# Redesigning a minibinder against a KTSC domain-containing protein

The target was a KTSC domain-containing protein from Paraburkholderia phytofirmans.

Target sequence: MQTIIVDHEVKLVDVKFENLTSGGYEDLKVLNTRGASQEFYDVYLYSPKQGIYVFNKELSDIPCLQADAKRKQVIGACFHESSCENWEERYTLSARGVLSLIERRGTYCDPTGQTYFYVDRFKNGKHIYSKVTPLSPSTGQ

Starting binder sequence: MRLLVLRLRRADDEDDVRTLVFPMGAGRTREDIEAYVRELDEANGLRLSDEDFAYLVDQIERLAADPDALVNPTPDGKLPLVPPPA

Predicted complex (target, then binder):
Amino acid sequence: MQTIIVDHEVKLVDVKFENLTSGGYEDLKVLNTRGASQEFYDVYLYSPKQGIYVFNKELSDIPCLQADAKRKQVIGACFHESSCENWEERYTLSARGVLSLIERRGTYCDPTGQTYFYVDRFKNGKHIYSKVTPLSPSTGQ
Amino acid sequence: MRLLVLRLRRADDEDDVRTLVFPMGAGRTREDIEAYVRELDEANGLRLSDEDFAYLVDQIERLAADPDALVNPTPDGKLPLVPPPA
């Protein structure tokens, strides 16, 4: 048995289980807020050694956190800074809860309003790949 | 607010481990706790007997009143759901 203290109202529907780690255990996600375009979760990783759920701040700070169980990865699906600057981040997550950024992909605009798509890839904290492609003009092409 | 987290193993299937989470809001009555336990029983397929249901509601009510209280076994020393092994 464990007690978790949260700073907000939680309903039964706000509690979710998802396997976020390569360790094969389901982890606890508690919806924290309803943002206009972003959902955050208080994330608790199951610790089989301790037999409890342990809060993970780094994962809790990732907007629209999702698991990609087939790749043993997690995704932050809704990062943004403006209507034009939006991106996803993809991470590996070890069984011990260590995150490593491996990919960032999204859009931005230059001062003329031209939109670009980009992909950045990372290995061991180092930027190893970058590609920028202009997107079609405001006609959505 | 407090979330009570229970990891329970079914006595009739040692590999069947369930995690139950009870959000404890202000002003929860025993009737509110009973409704939550019924909802979780259905959602998780626990198939609680009336005795096991009443016991689980009693334990949740005790833990809601005193978060440091220990969960006691049933009066007969049996649990319908047991903590998973360490």

The structures and effects described here are a model's predictions, plausible but never checked by experiment.

## Round 1: R2→Y + L4→T + P67→F

Applied to the starting design, which served as the first template, R2→Y + L4→T + P67→F was predicted to diminish binding. On the binder's first strand, R2 had rested against target T3 and I5, while L4 only grazed target Q2 and T3. Binder P67 lay in a loop with no lasting contact.

The variant could not be placed reliably on the target. Replacing a loop proline can loosen a fold, and exchanging arginine for tyrosine removes both charge and flexibility, but no single substitution could be blamed. The template was kept.

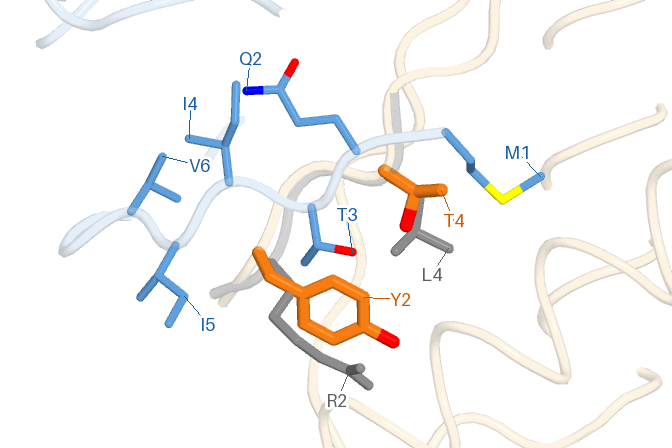
R2→Y and L4→T beside target residues M1 to V6, with old side chains in gray, new ones in orange and the target's residues in blue. Here and below, any dashes link polar atoms that lie close in one sampled model; the text counts only contacts that most of the models share.

## Round 2: L3→V + P23→W + E39→M

Predicted affinity decreased with L3→V + P23→W + E39→M. Binder L3 had formed a backbone hydrogen bond with target I4, and its side chain lay among the target's nonpolar I4, V6, V10 and V30. Binder P23, on the second strand, touched target V10, and binder E39, on the first helix, touched target L12.

No trustworthy model of the new complex emerged. Valine may have been too short for the hydrophobic cluster, or tryptophan too large for the space beside it. None of the three substitutions was retained.

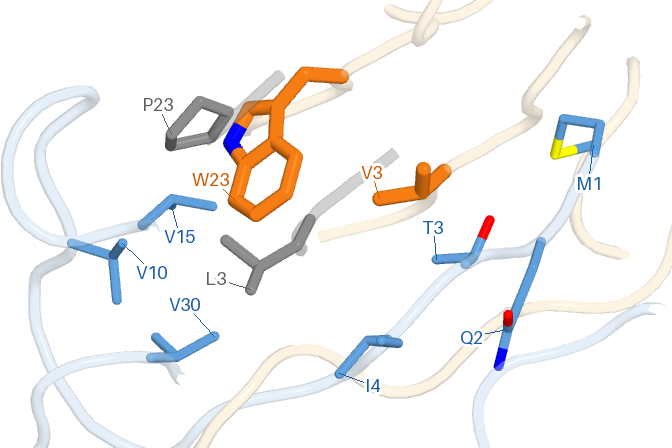
L3→V and P23→W, with the variant laid onto the template's pose, near target I4, V10, V15 and V30.

## Round 3: R2→K + L3→V

The pair R2→K + L3→V came out behind in the prediction. Both substitutions were conservative, yet the binder's position became uncertain. Lysine preserved the charge of binder R2, which had lain along target T3 and I5. Valine kept binder position 3 hydrophobic but shortened it by a carbon.

Its presence in this round and the previous one cast suspicion on valine, which may not reach as far toward target V10 and V30 as leucine. It had not been tested alone, however. The template stayed as it was.

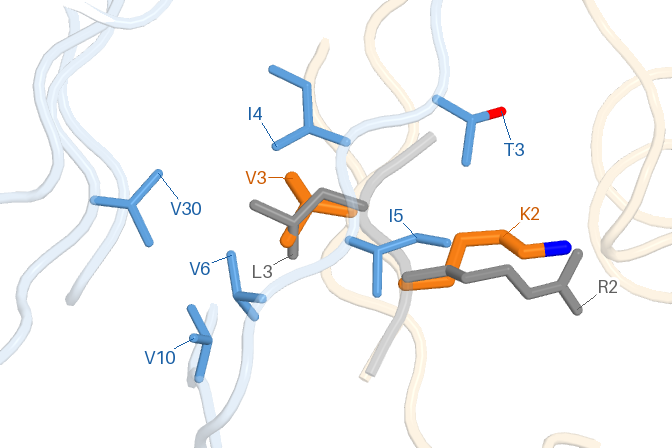
R2→K and L3→V with target T3, I4, I5, V6, V10 and V30.

## Round 4: V21→F + L40→F

A binder carrying V21→F + L40→F was predicted to bind worse than the template. Binder V21, on the second strand, had nestled against target V15 and F17. Binder L40, on the first helix, had met target L12.

These contacts were already hydrophobic, so phenylalanine suited them in polarity but added a rigid ring at each site. The model found no dependable arrangement for the complex, perhaps because one or both rings lacked room. The pair was discarded.

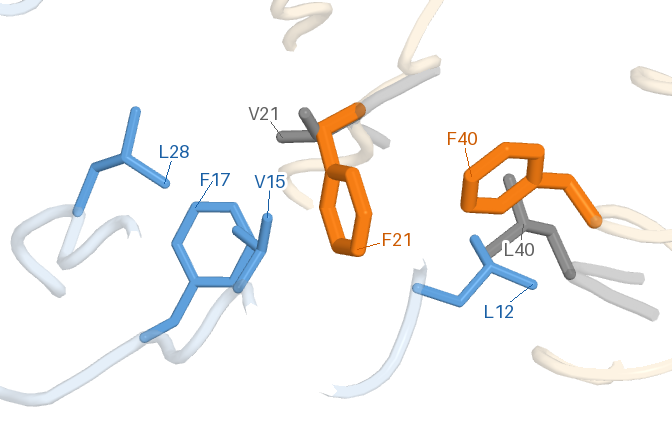
V21→F and L40→F near target L12, V15, F17 and L28.

## Round 5: R2→W + L3→F + L40→Y

The substitutions R2→W + L3→F + L40→Y lowered predicted affinity. They put aromatic rings where the binder had touched target T3 and I5 (position 2), the cluster around target I4 (position 3) and target L12 (position 40).

Again the binding geometry was left unresolved. Crowding was a plausible cause, since a larger hydrophobic side chain helps only where there is space to fill, but the three effects could not be separated. The starting design remained the template.

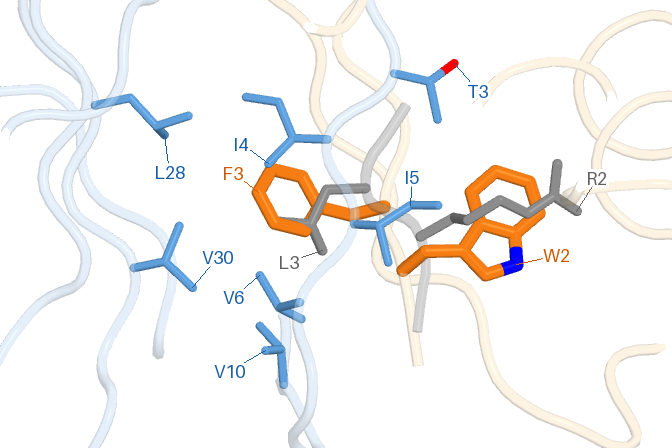
R2→W and L3→F with target T3, I4, I5, V6, V10, L28 and V30.

## Round 6: P85→A

P85→A left predicted binding essentially unchanged. This position lay in the loop at the binder's C-terminal end, and neither proline nor alanine made a persistent contact with the target. Elsewhere, binder R2 lost touch with target I5 at no apparent cost, suggesting that this contact mattered little. The substitution was not adopted in this round.

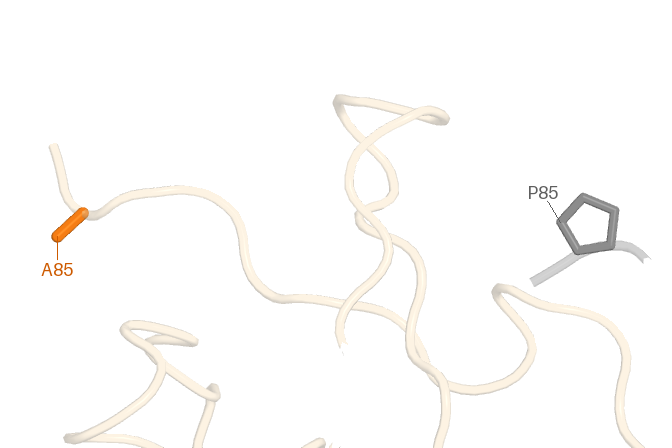
P85→A, with the old binder laid onto the new pose and no target residue close enough to be drawn.

## Round 7: M1→K + L6→F + R7→Q

With M1→K + L6→F + R7→Q, the design fell behind in the prediction. All three positions belonged to the binder's first strand. Binder M1 had shared a backbone hydrogen bond with target V6 and lain against target V6, E9 and V10. Binder L6 had touched the target's M1, and binder R7 had both leaned on and hydrogen-bonded to target Y46.

The variant yielded no credible docking. Lysine might have complemented target E9, but it also brought a charge next to two valines, while glutamine lacked arginine's reach and charge. Any of the three changes could have contributed, and the template was retained.

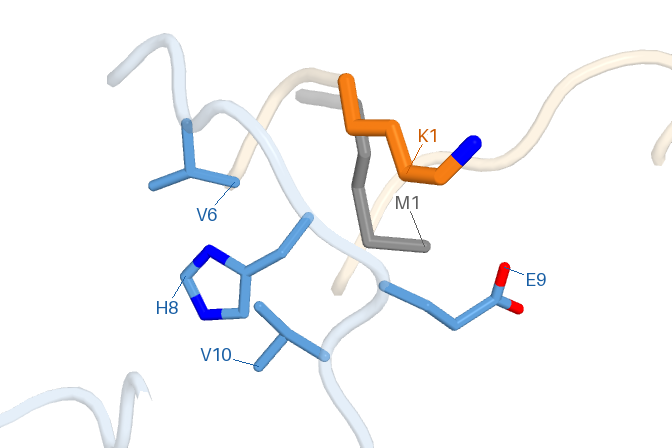
M1→K beside target V6, H8, E9 and V10.

## Round 8: L4→Q + A43→R + P85→A

The combination L4→Q + A43→R + P85→A was predicted to boost binding. Where binder L4 had only brushed the target, Q4 settled against target T3 and hydrogen-bonded to it, a natural pairing of an amide with a threonine. Binder A43, on the first helix, had made no sustained contact, whereas the much longer R43 hydrogen-bonded to the backbone of target L12 and V15. Arginine is well suited to such sites because it can donate to several carbonyl oxygens.

Binder A85 now touched target Q50 and formed a backbone hydrogen bond with it. Because P85→A had been neutral alone, the gain probably depended on one or both of the other substitutions. All three entered the new template.

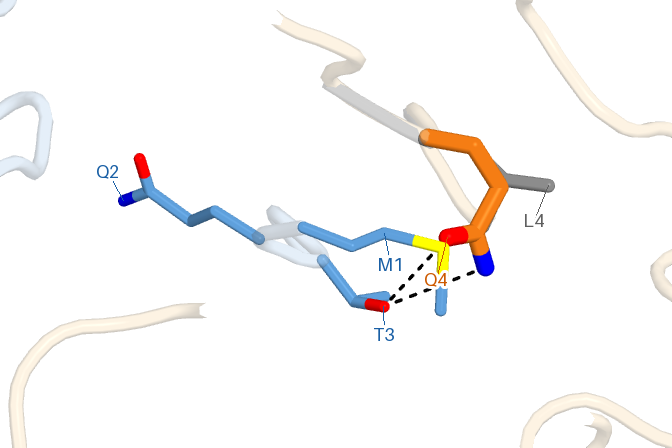
L4→Q alongside target M1, Q2 and T3.

## Round 9: Y36→D

Predicted affinity increased sharply with Y36→D. On the binder's first helix, Y36 had made only glancing contact with target L12, while the smaller D36 sat against it.

Aspartate is not an obvious partner for leucine, and this contact alone did not explain so large a gain. Removing the bulky ring may have allowed the helix to seat better against the target. D36 was carried forward in the template.

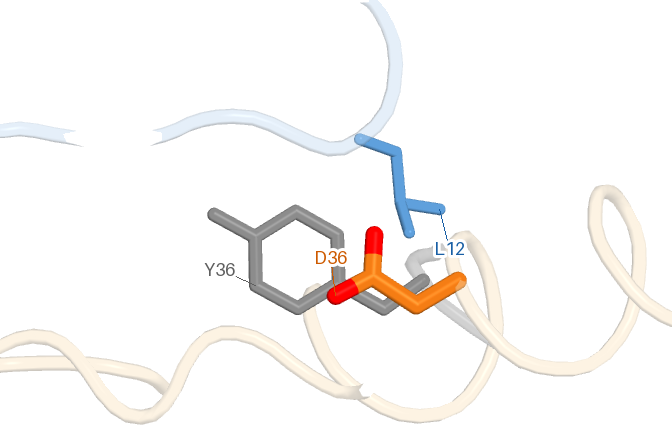
Y36→D next to target L12.

## Round 10: L3→R

L3→R was predicted to diminish binding severely. The substitution placed a long, charged side chain where binder L3 had fitted among target I4, V6, V10 and V30, and the model could no longer position the binder with confidence.

Here the effect belonged to a single substitution. Burying a charge among nonpolar groups is costly, and the result was consistent with a site that favored leucine's shape as well as its hydrophobicity, as the valine and phenylalanine variants had hinted. The template kept L3.

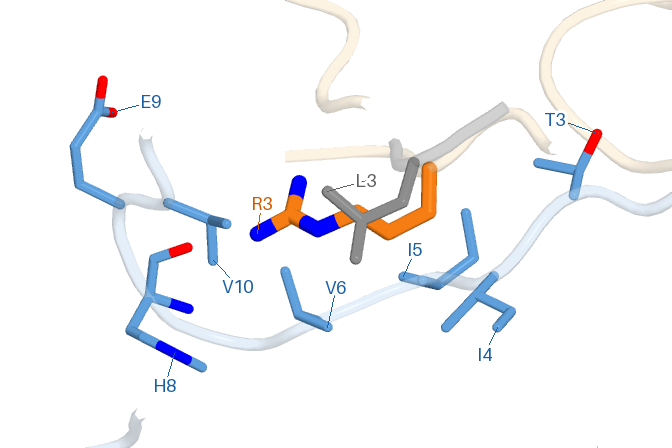
L3→R, with the variant laid onto the template's pose, near target I4, V6 and V10.

## Round 11: M1→F + L63→M

The M1→F + L63→M variant was predicted to bind worse. Binder F1 preserved the backbone hydrogen bond to target V6 and the contacts with target V6, E9 and V10, and it also reached target H8. On the binder's second helix, L63 had rested against target M1, which M63 scarcely met.

Binder Q4 gained a contact with target M1, but binder L3 lost its side-chain contact with target I4. The added contacts may have been peripheral and worth less than the packing surrendered. Neither substitution was kept.

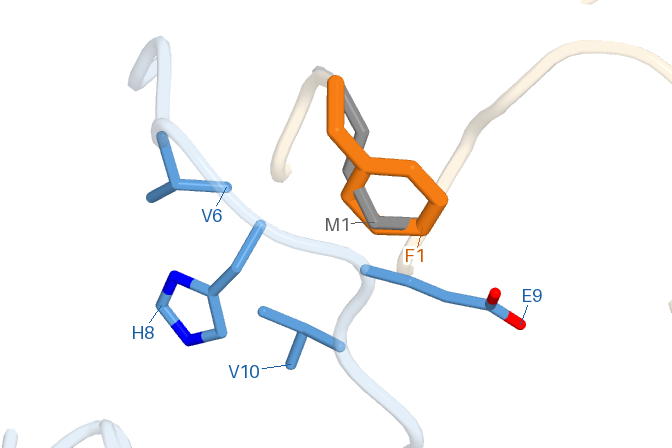
M1→F with target V6, H8, E9 and V10.

## Round 12: L3→R + V5→E

L3→R + V5→E came out far behind in the prediction. Binder V5 had made a backbone hydrogen bond with target Q2 and had lain against target Q2, I4 and Y53, extending the nonpolar strip that included binder L3.

With both positions charged, no reliable complex was obtained. L3→R had already caused a large loss alone, so this round showed only that glutamate at position 5 did not rescue it. The template was unchanged.

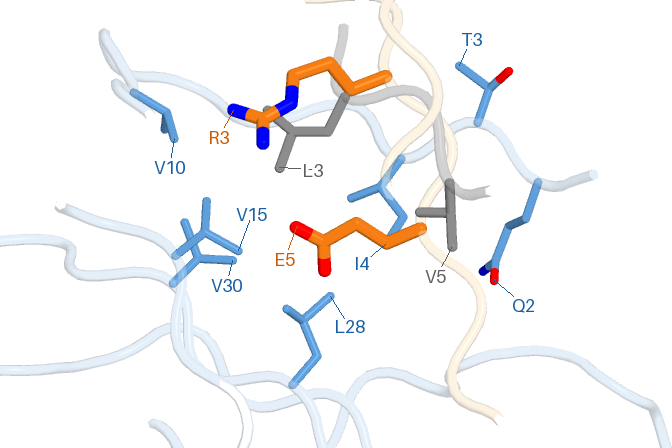
L3→R and V5→E, with the variant laid onto the template's pose, near target Q2, I4, V10 and V30.

## Round 13: T19→I

Predicted affinity fell with T19→I. On the binder's second strand, T19 had touched target F17 and Y53 and hydrogen-bonded to the latter. Isoleucine maintained contact with both rings but had no hydroxyl for that bond. Binder R7 also stopped resting against target Y46.

The decline could have reflected the missing bond, the extra bulk or the disturbance at R7, and this variant did not distinguish among them. Threonine stayed in the template.

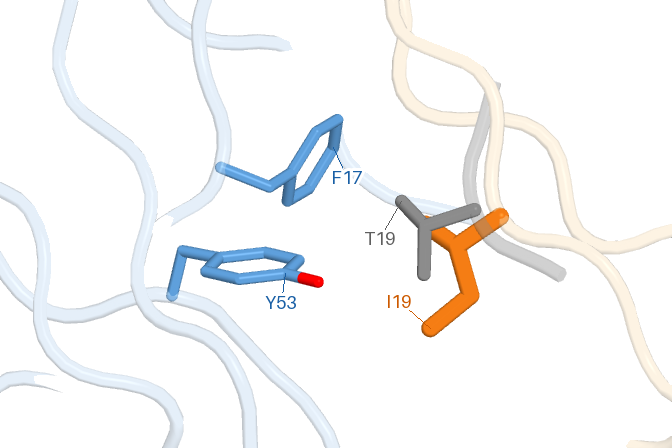
T19→I against target F17 and Y53.

## Round 14: R7→K + T19→L + E39→D

A large drop in predicted affinity followed R7→K + T19→L + E39→D. In the template, binder R7 hydrogen-bonded to target Y46 and Y53, binder T19 engaged target F17 and Y53, and binder E39 touched target L12.

The variant had no well-defined binding mode. Lysine retained the charge but not arginine's flat, branched hydrogen-bonding group, leucine added bulk near the tyrosines, and aspartate shortened the reach toward target L12. Their separate costs were unknown, and all three were dropped.

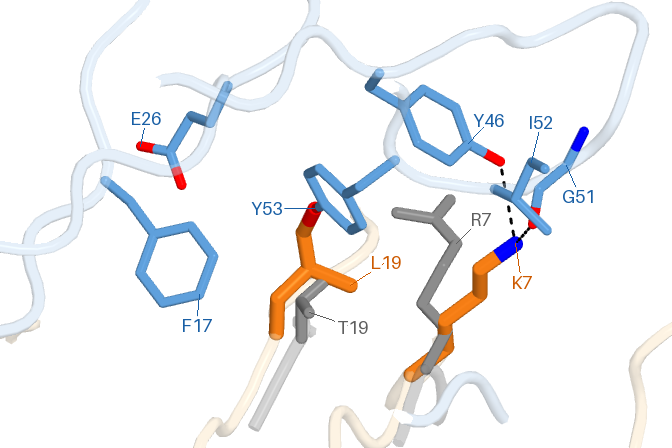
R7→K and T19→L near target F17, Y46 and Y53.

## Round 15: T19→P

T19→P came out about level with the template in the prediction. Proline still touched target F17 but lost both the contact and the hydrogen bond with target Y53. Side-chain contacts from binder L3 to target I4 and from binder V5 to target Q2 also disappeared.

The contacts did not explain why these losses were tolerated. The result did suggest that the hydrogen bond from position 19 was dispensable, and that size better accounted for the poorer showing of isoleucine, and possibly leucine. With no predicted gain, the template kept T19.

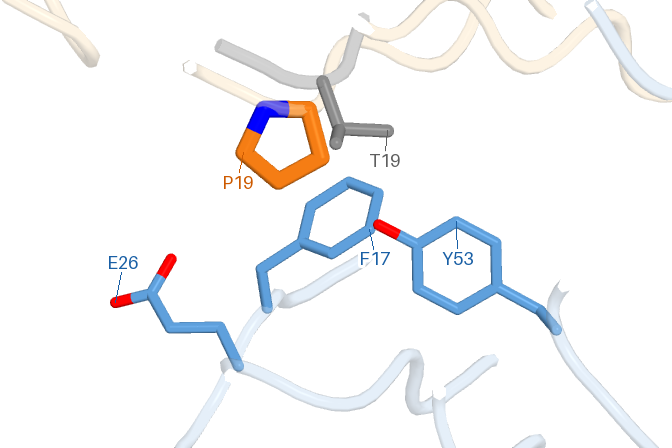
T19→P with target F17, E26 and Y53.

## Round 16: R7→A

The binder with R7→A was predicted to bind much worse. Alanine made no stable contact with the target, forfeiting arginine's hydrogen bonds to target Y46 and Y53 and its packing against Y46.

The losses spread, as binder T19 no longer hydrogen-bonded to target Y53, nor binder R43 to the backbone of target L12. R7 therefore appeared to be an anchor that helped hold the rest of the interface in place, and it remained in the template.

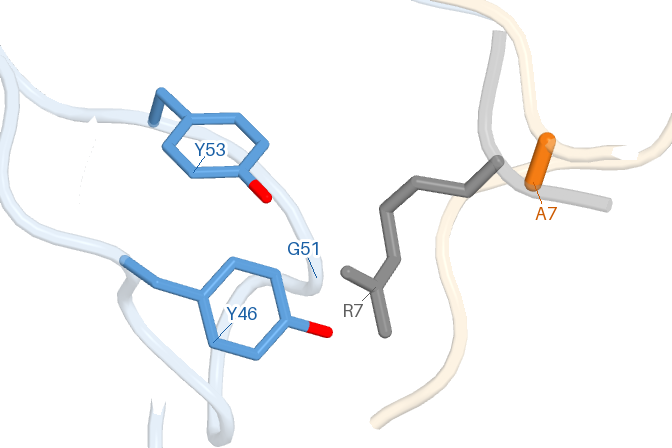
R7→A near target Y46, G51 and Y53.

## Round 17: R28→I + L40→I

R28→I + L40→I came out ahead in the prediction. Binder position 28 lay in a loop and had no regular contact with the target before or after. Binder I40 touched target L12 just as L40 had, and binder R2 lost its contact with target I5.

These contacts offered no clear reason for the gain. Isoleucine may have fitted target L12 more snugly, or the loop substitution may have acted through the binder's own fold. Both substitutions joined the template.

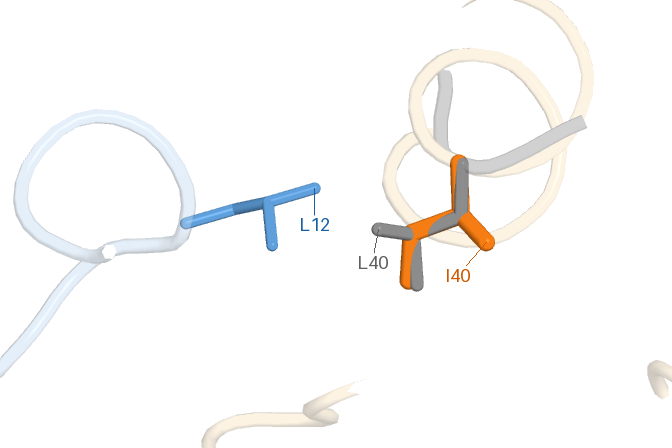
L40→I beside target L12.

## Round 18: P23→E + L63→M

Predicted affinity decreased steeply with P23→E + L63→M. Binder P23 had been tucked against target V10, K11 and L12, and binder L63 against target M1. The variant could not be docked convincingly.

Glutamate might have paired with target K11, but it also brought a charge between two hydrophobic residues and removed proline's backbone constraint. A defined complex had survived L63→M in round 11, making P23→E the likelier cause, although it was not tested alone. The template was retained.

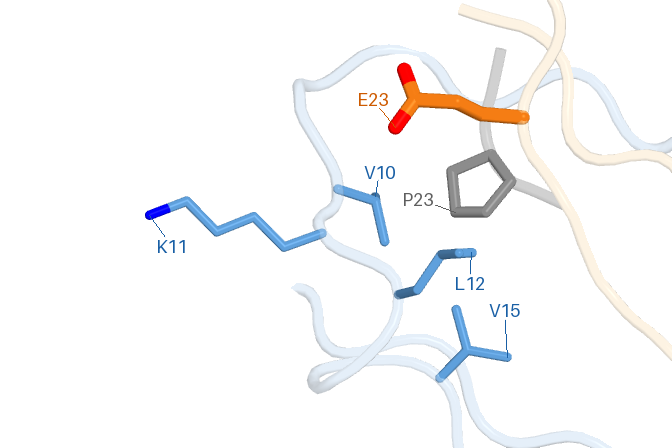
P23→E with target V10, K11, L12 and V15.

## The final design

The best design was the template from round 17, carrying L4→Q + R28→I + Y36→D + L40→I + A43→R + P85→A. It was predicted to bind far better than the starting design, with a confidently modelled interface.

Final binder sequence: MRLQVLRLRRADDEDDVRTLVFPMGAGITREDIEADVREIDERNGLRLSDEDFAYLVDQIERLAADPDALVNPTPDGKLPLVPPAA

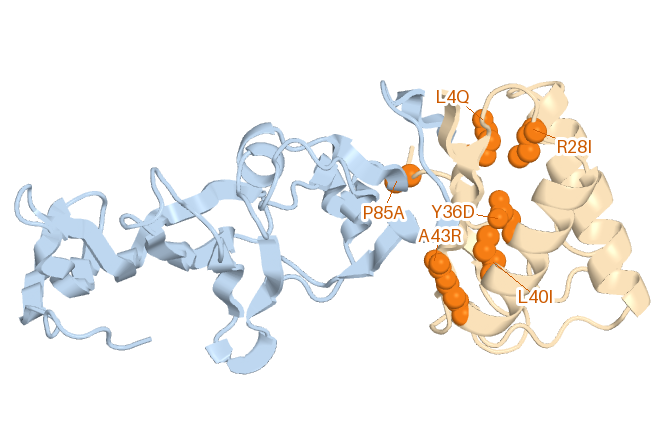
The whole final complex, with the target in pale blue, the binder in pale orange and the side chains that differ from the start as orange spheres.

## What this target wants from a binder

The predictions favored a binder strand paired with the target's N-terminal strand, through backbone hydrogen bonds from binder M1, L3 and V5 to target V6, I4 and Q2. The clearest side-chain preferences were leucine at binder position 3, among target I4, V6, V10 and V30, and arginine at position 7, against target Y46. On the binder's second strand, the favored design kept compact residues: threonine at 19 by target F17 and Y53 (proline did about as well), valine at 21 by target V15 and F17, and proline at 23 by target V10 to L12.

Around target L12, the predictions strongly preferred aspartate to tyrosine at binder position 36, in a helix that also presented E39 and I40. Binder Q4, reaching target T3, and binder R43, reaching the backbone of target L12 and V15, supplied polar contacts that were favored as part of a group.

The predictions argued most directly against arginine at binder position 3, alanine at 7 and isoleucine at 19. With less certainty, because these substitutions came only in combinations, they also disfavored new aromatic rings at positions 1, 2, 3, 21, 23 and 40, valine at 3, methionine at 63 and a negative charge at 23.